Nanobody designs against a DUF4287 domain-containing protein

The target was a DUF4287 domain-containing protein from Alphaproteobacteria.

Target sequence: MFAPPCDRIGNYAENRFDHGMTDAPIKGPASYFPSIEKKYGRPIADWQGIVRAHYPAKHMELVAILKSEHGLGHGHANAIVAHALAEDKV

Starting nanobody, numbered sequentially along the chain: QVQLVESGGGLVQPGGSLRLSCAASGFSDDDFGINWVRQPPGKGLEWVSGIFDDGKIKVYADSVEGRFTIIRDNDKKMVYLQMTSLKTEDTAVYYCAKDNPEDDTHNEFDFIHEGQGTQVTVSS

Predicted complex (target, then binder):
């Protein structure tokens, strides 16, 4: 009974969900994460670490860093930055 | 296919307010984020604000933060841009555009917009 509930993203846990083989609905910036990991071959945590390393830079500068220094597309960079800022309450 | 139609533009004086509307229609308009972009006269597209499909995570360009508010109403299939404290620099055609989660370009403003846009003119 020690497994964390971290396998749920977005709309959580106790939905009346009776088929464990389909993905739970993911909303918000996290909905971009599978395509980001597929395209760039790195875990989201790496990108989040880069974003946090540049605080207190603001949203547009953080997006620009991911785009210019790491080659991300705008939508992908925007999702990573928006998610990190929301988690960190900035 | 999702279609987006902008409305609510007009002529206002500096310091004025407008609310732009983006009506979404089509298969499912809850599946992606919506952004406002604008094109000032003689210039390229400029990203203004975005809201993700959860209706909660909102992002703004530095030049409009504190003055503009993006609002999403999934029940009505609408996204709004509430603009206040308008400046002459805000004069542009405004478009709403859906996000492209599979976007792999390096362009800053690689948004797909399909509407005609709505003209906002702030004259002083």
């Amino acid at each position: 009974m020690f497994a964390p509930p971290c396998d749920r993203i977005g709309n959580y846990a106790e939905n009346r969900f009776d088929h464990g083989m389909t993905d739970a609905p993911i909303k918000g910036p996290a909905s971009y994460f599978p395509s980001i990991e597929k395209k760039y071959g790195r875990p989201i945590a790496d990108w989040q670490g880069i974003v946090r390393a540049h605080y207190p830079a603001k949203h547009m500068e953080l997006v620009a860093i991911l785009k210019s220094e790491h080659g991300l597309g705008h939508g992908h960079a925007n999702a990573i930055v928006a998610h990190a800022l929301a988690e960190d309450k900035v | 296919q999702v279609q987006l139609v902008e409305s609510g533009g007009g002529l206002v004086q500096p310091g004025g307010s407008l609310r732009l509307s983006c009506a979404a229609s089509g298969f499912s308009d809850d599946d992606f984020g919506i952004n406002w972009v604008r094109q000032p006269p003689g210039k390229g597209l400029e990203w203004v604000s975005g809201i993700f499909d959860d209706g909660k995570i909102k992002v703004y360009a530095d030049s409009v933060e504190g003055r503009f508010t993006i609002i999403r109403d999934n029940d009505k299939k609408m996204v709004y841009l509430q603009m206040t404290s308008l400046k002459t620099e805000d004069t542009a055609v405004y478009y709403c555009a859906k996000d492209n989660p599979e976007d792999d370009t390096h362009n800053e403003f690689d948004f797909i917009h399909e509407g005609q846009g709505t003209q906002v003119t702030v004259s002083s």

All structures and outcomes here were computed predictions, and none was measured in an experiment.

Logged binder Phe52 to Pro with Asn100 to Ser. Predicted affinity for the target worsened against the starting design, which remained the current lead. Phe52 had rested against target Gly28, Pro29, Tyr32, Asn78, Ala79 and Ala82, while Asn100 had no consistent partner. The variant could not be placed reliably. Losing the aromatic ring was a plausible cause, though the edits were not separated.

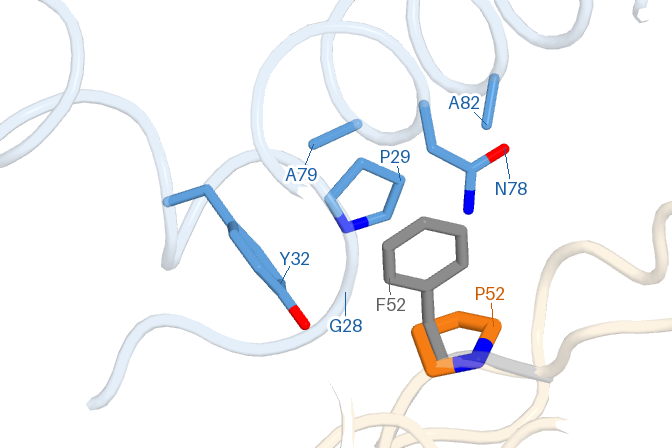
Binder Phe52 to Pro, overlaid on the earlier pose near target Pro29, Tyr32 and Ala79, with the old side chain gray, the new one orange and target residues blue. The close-ups each come from a single predicted structure, whose polar contacts are dashed; the description keeps to bonds found in a majority of the models.

The expected effect on affinity of binder Asp53 to Arg with Asp103 to Tyr was detrimental. Asp53 had lain against target Lys27 and hydrogen-bonded to the Gly28 backbone, and Asp103 had only grazed target His76. No dependable binding geometry emerged. A long, positive arginine may have been unwelcome beside the lysine, but the tyrosine could also have contributed.

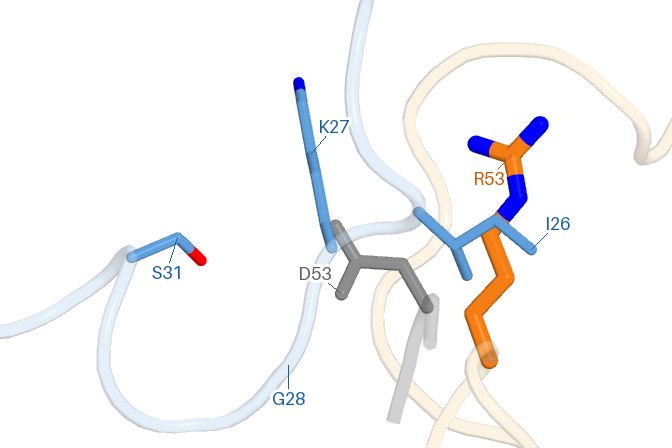
Binder Asp53 to Arg beside target Ile26, Lys27, Gly28 and Ser31.

With Phe52 to Lys on the binder, modelled affinity decreased sharply relative to the current lead. The complex became too uncertain to assign new contacts. This single edit showed that position 52 mattered, probably because a flexible, charged chain could not replace a flat ring on the largely nonpolar patch around target Pro29, Tyr32, Ala79 and Ala82.

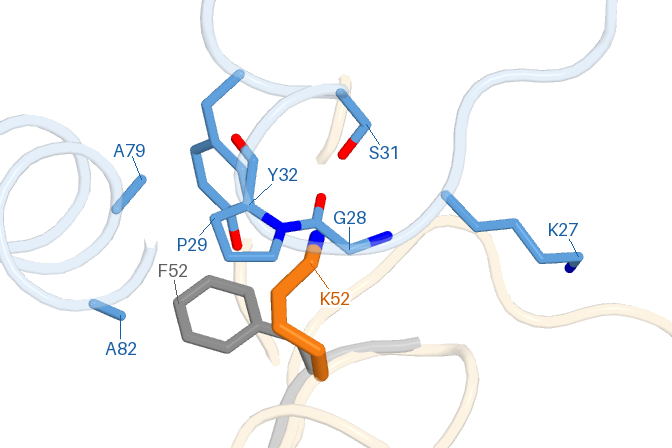
Binder Phe52 to Lys, overlaid on the earlier pose near target Pro29, Tyr32, Ala79 and Ala82.

Logged binder Glu108 to Gly. Predicted affinity was maintained, and the edit was not kept. Both residues only brushed target Lys67 and His74, suggesting that the glutamate contributed little. Elsewhere, binder Trp47 traded target Met60 for His74, and packing was lost between binder Ile57 and target Ala82 and between binder Asp104 and target Lys39.

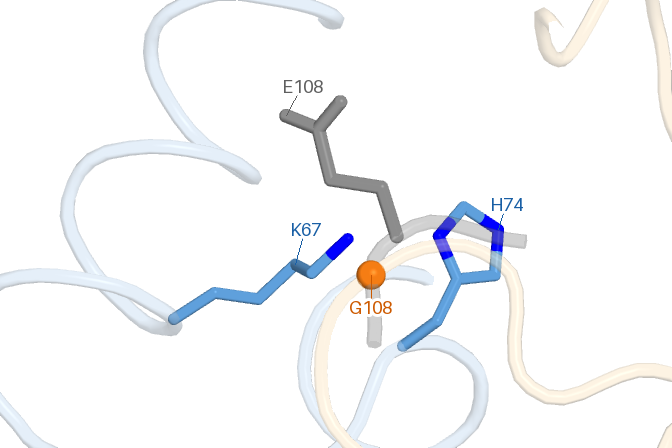
Binder Glu108 to Gly near target Lys67 and His74.

The computed effect on affinity of binder Phe52 to Lys with Asp99 to Glu was strongly detrimental. Asp99 had pressed against target Tyr32 and hydrogen-bonded to it, and the variant had no trustworthy placement. Lys52 alone had already caused a large drop, so this design revealed little about the longer acid at position 99.

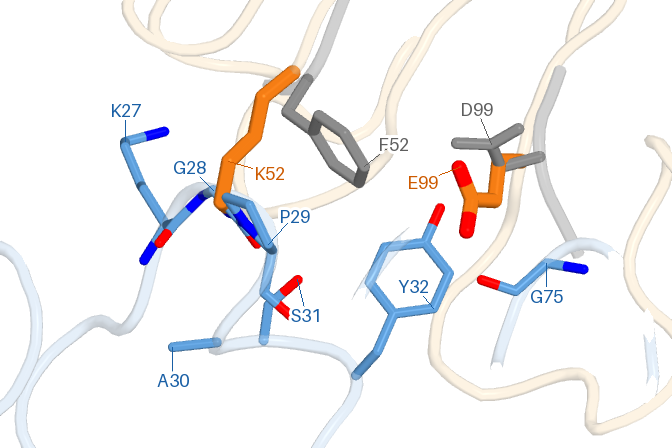
Binder Phe52 to Lys and Asp99 to Glu, overlaid on the earlier pose near target Pro29, Tyr32 and Gly75.

With Asp54 to Pro and Val59 to Ile on the binder, predicted affinity decreased relative to the current lead. Asp54 had contacted target Lys27 and Gly28, and binder Val59 had met target His59. The new contacts could not be established. Proline may have strained the binder loop, or isoleucine may have crowded its neighbours.

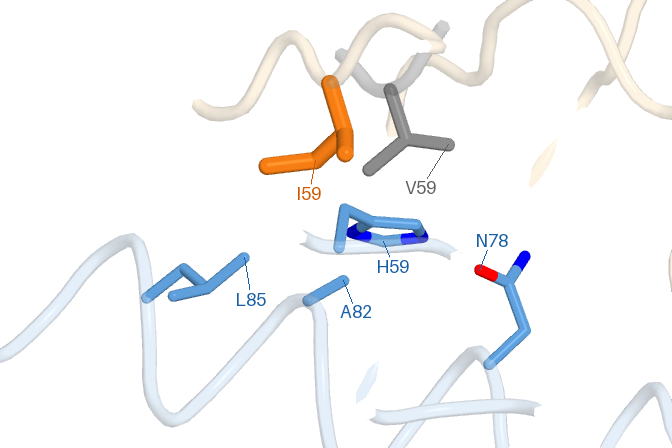
Binder Val59 to Ile near target His59, Asn78, Ala82 and Leu85.

Logged binder His106 to Val. Expected affinity was maintained, leaving the current lead in place. Histidine had sat against target Gly71, whereas valine made only a glancing contact with target Lys39. The Gly71 contact therefore appeared dispensable.

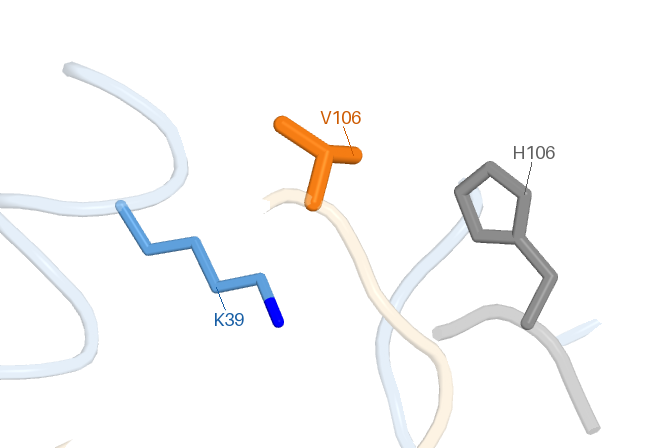
Binder His106 to Val near target Lys39, with the old binder overlaid on the new pose.

The modelled effect on affinity of binder Phe52 to Glu with Asp103 to Ser was detrimental. The edits removed the ring from the patch around target Pro29 and Tyr32 and changed a residue that scarcely reached target His76. No reliable pose resulted. The cost of burying a charge could explain both glutamate and lysine at position 52, although Ser103 was not tested alone.

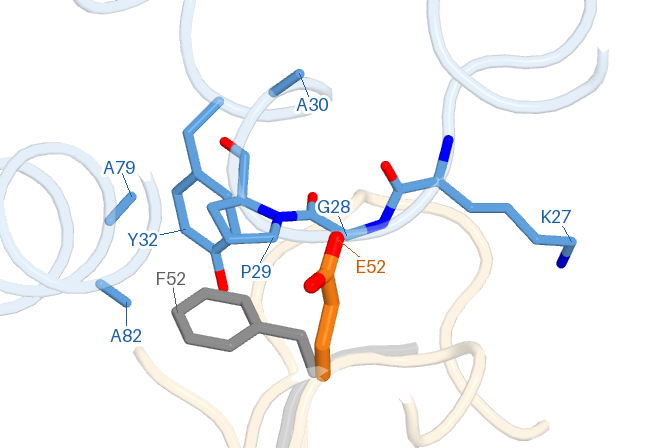
Binder Phe52 to Glu, overlaid on the earlier pose near target Pro29, Tyr32, Ala79 and Ala82.

With Ser28 to Thr and Glu108 to Thr on the binder, computed affinity roughly matched the current lead, and the pair was set aside. Binder position 28 had no stable partner before or after, and position 108 still skimmed target Lys67 and His74. Binder Trp47 gained target His74, while binder Phe52 and Ile57 lost target Asn78 and Ala82, respectively. Both edited sites seemed peripheral.

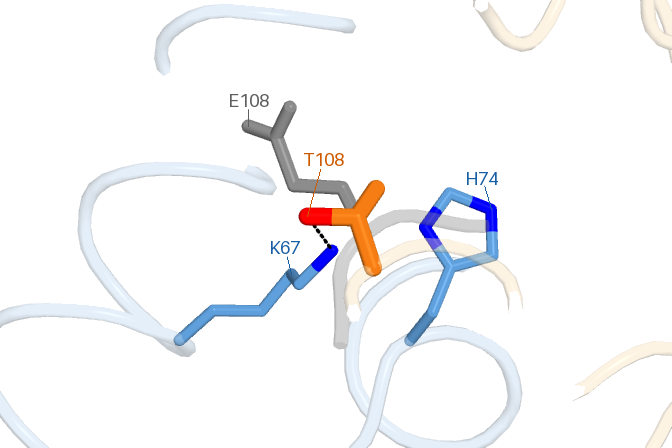
Binder Glu108 to Thr near target Lys67 and His74.

Logged binder Thr105 to Ile with Phe111 to Leu. Predicted affinity was maintained, and neither edit was kept. Thr105 had grazed target Gly73 and His74, and isoleucine grazed only Gly73. Leucine gave up the packing of Phe111 against target His74. Binder Phe52 lost target Asn78, and binder Pro101 lost its backbone hydrogen bond to target His76, while binder Asp31 gained a salt bridge to target Lys27. These changes were apparently minor or offsetting.

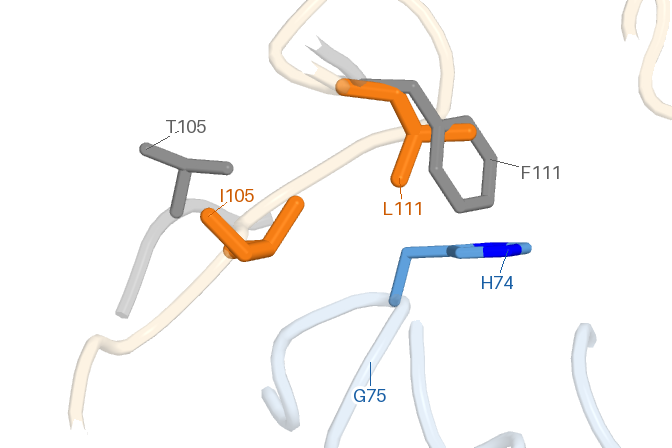
Binder Thr105 to Ile and Phe111 to Leu near target His74 and Gly75, with the old binder overlaid on the new pose.

The expected effect on affinity of binder Phe52 to Pro with Val59 to Thr was detrimental. The design lacked the ring that had covered target Pro29 and Tyr32, and it made the residue facing target His59 more polar. Its placement was unresolved. A second setback with Pro52 pointed toward the missing ring, without excluding a cost from threonine.

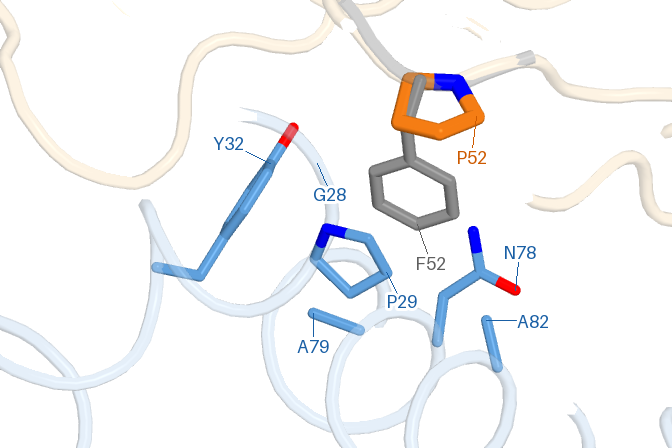
Binder Phe52 to Pro, overlaid on the earlier pose near target Gly28, Pro29, Tyr32 and Asn78.

With Val59 to Ser on the binder, modelled affinity about matched the current lead, so valine stayed. Serine preserved the contact with target His59 and added a hydrogen bond to target Asn78. Binder Trp47 picked up target His74, and binder Asp104 met target Gly73 but lost its salt bridge to Lys39. A small polar residue was tolerated, yet the extra hydrogen bond brought no net gain.

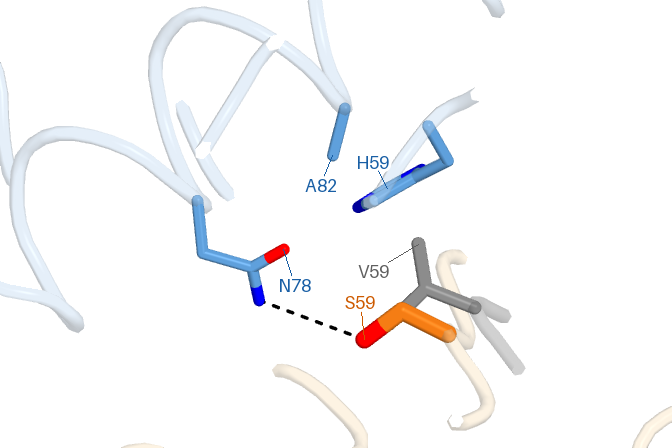
Binder Val59 to Ser near target His59, Asn78 and Ala82.

Logged binder Asp54 to Ser with Val59 to His. Computed affinity worsened. The old residues had met target Lys27, Gly28 and His59, and their replacements could not be positioned with confidence. As in the design with Pro54 and Ile59, an acid near the target lysine was removed while binder position 59 grew. Either could have been responsible.

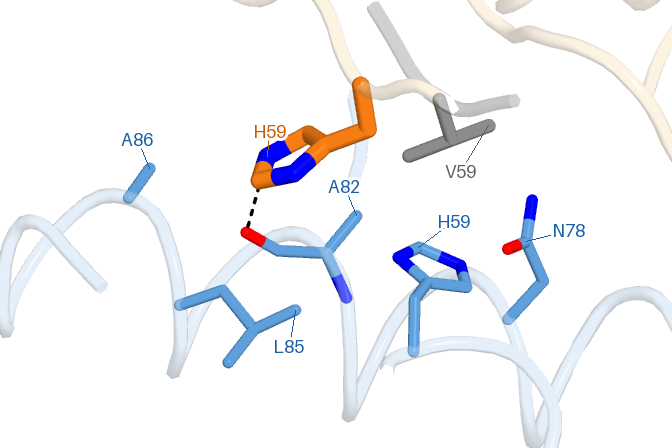
Binder Val59 to His near target His59, Asn78, Ala82 and Leu85.

The predicted effect on affinity of binder Asp53 to Asn with Ile57 to Thr was beneficial, and this design became the current lead. Asn53 kept the contact with target Lys27 and the hydrogen bond to the Gly28 backbone, so neither appeared to need a negative charge. The smaller, more polar Thr57 retained target Pro29 but not Ala82. Binder Trp47 gained target His74, and binder Pro101 lost its backbone bond to target His76. These contacts did not clearly explain the gain, and neither edit could be credited alone.

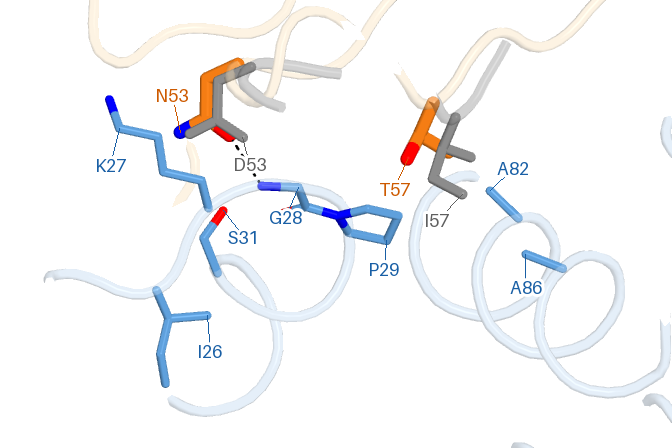
Binder Asp53 to Asn and Ile57 to Thr near target Lys27, Gly28, Pro29 and Ala82.

With Asp31 to Asn and Glu108 to Thr on the binder, expected affinity increased relative to the current lead, and both edits were carried forward. Asp31 had formed a salt bridge with target Lys27, and Glu108 had brushed target His74. Neither replacement held a steady contact, but binder Asn53 gained a hydrogen bond to target Ser31. Removing charges from these acidic loops may have helped indirectly. Thr108 had appeared in an earlier neutral pair, but on a different background, so the credit remained unassigned.

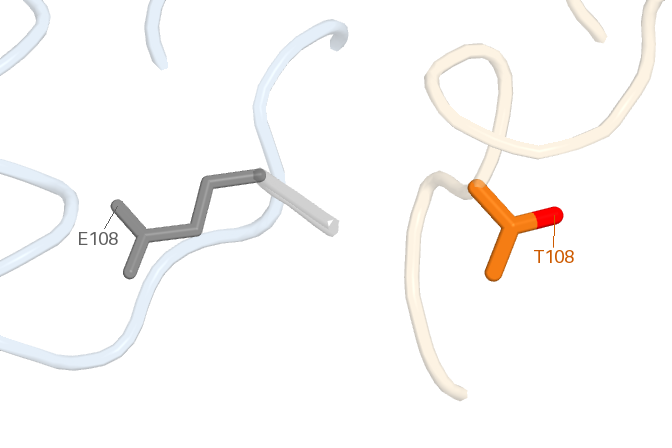
Binder Glu108 to Thr, with the old binder overlaid on the new pose and no target residue near enough to draw.

Logged binder Phe52 to Val with Asp54 to Arg. Modelled affinity worsened greatly, and the current lead stood. No credible arrangement of the complex was found. Valine was probably too short to span target Pro29, Tyr32 and Ala82 as the ring had, and arginine may have been repelled by target Lys27, which Asp54 had contacted.

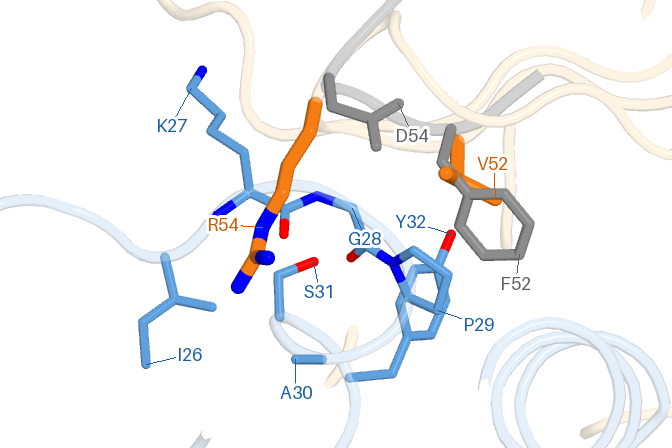
Binder Phe52 to Val and Asp54 to Arg, overlaid on the earlier pose near target Lys27, Gly28, Pro29 and Tyr32.

The computed effect on affinity of binder Gly33 to Ala was beneficial, and the edit joined the current lead. Glycine had scarcely reached target Tyr32, whereas alanine hydrogen-bonded to it through the binder backbone. The methyl group may have steadied that backbone in a suitable shape. The gain came despite losing a salt bridge from binder Asp30 to target Lys27 and the bond from binder Asn53 to target Ser31.

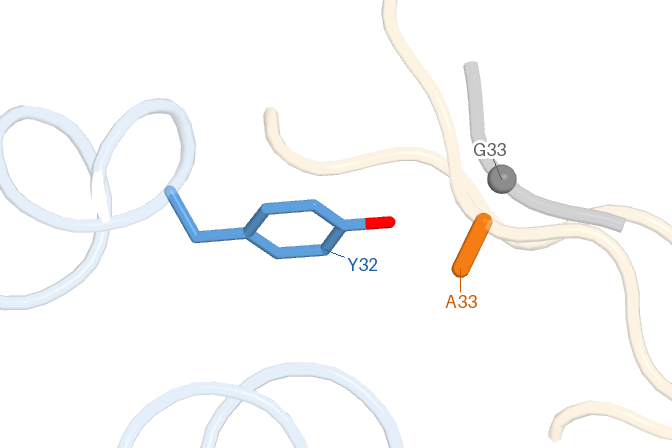
Binder Gly33 to Ala beside target Tyr32.

With Ala33 to Trp and Glu102 to Ser on the binder, predicted affinity decreased steeply relative to the current lead. Trp33 kept the backbone bond and added packing against target Tyr32 and Asn78, while Ser102 lost a faint contact with target Ser35. Binder Trp47, Phe52 and Val59 lost target His59, Asn78 and Ala82, respectively. The bulky indole may have displaced more useful packing, though the serine's share was unknown.

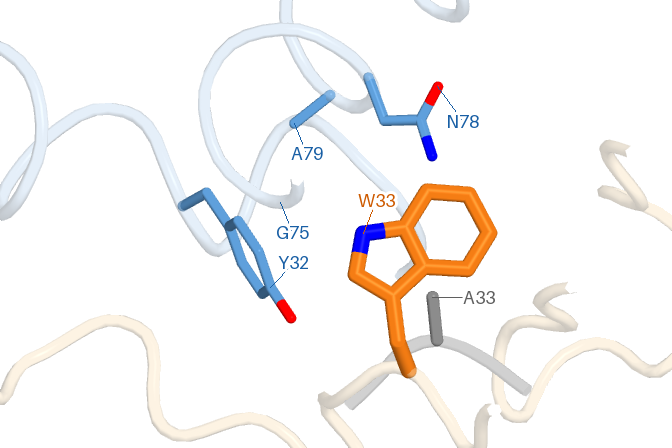
Binder Ala33 to Trp near target Tyr32, Gly75, Asn78 and Ala79.

Logged binder Phe52 to Val with Val59 to Tyr. Expected affinity worsened greatly. The edits shrank the residue covering target Pro29 and Tyr32 and enlarged the one against target His59 and Ala82, leaving no reliable pose. Both designs with Val52 fared badly, suggesting that nonpolar character alone was insufficient there, although each carried a second edit.

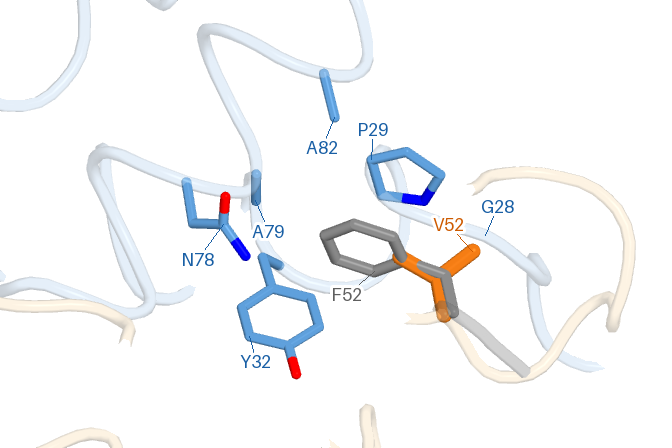
Binder Phe52 to Val, overlaid on the earlier pose near target Pro29, Tyr32, Asn78 and Ala82.

The best design overall carried Asp31 to Asn, Gly33 to Ala, Asp53 to Asn, Ile57 to Thr and Glu108 to Thr. Its predicted affinity was far better than that of the start, and its interface was modelled with moderate confidence.

Final sequence: QVQLVESGGGLVQPGGSLRLSCAASGFSDDNFAINWVRQPPGKGLEWVSGIFNDGKTKVYADSVEGRFTIIRDNDKKMVYLQMTSLKTEDTAVYYCAKDNPEDDTHNTFDFIHEGQGTQVTVSS

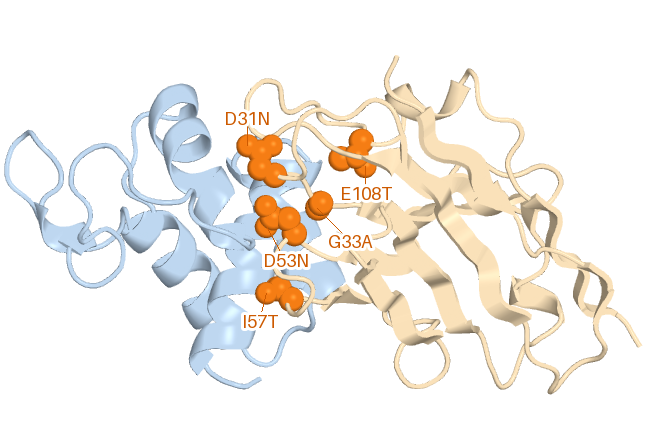
The whole final complex, with the target pale blue, the binder pale orange and side chains that differ from the start as orange spheres.

The predictions favored a binder built around Phe52, whose ring covered target Gly28, Pro29, Tyr32, Asn78, Ala79 and Ala82. Target Tyr32 was also held by binder Asp99, Pro101 and the backbone of a small residue at position 33, where alanine was the only edit shown to help by itself. Binder Asn53, Asp54 and Thr57 supplied compact polar side chains along the target loop from Lys27 to Pro29. Binder Trp47, Val59, Ala61 and Asp62 covered target Lys58 to Met60, with serine also tolerated at binder position 59. Binder Pro101 and Asp104 added hydrogen bonds around target Ser35, Lys39, Gly75 and His76.

Neutral polar residues at binder positions 31 and 108 were favored as a pair, while the edits tried at 28, 105, 106 and 111 made little difference. The predictions disfavored every replacement tried for Phe52, with the clearest evidence for lysine. On the weaker evidence of paired edits, they also argued against tryptophan at 33, arginine at 53, loss of Asp54 and residues larger than valine at 59. Preserving the packing around target Pro29 and Tyr32 appeared to matter more than adding a salt bridge or another contact.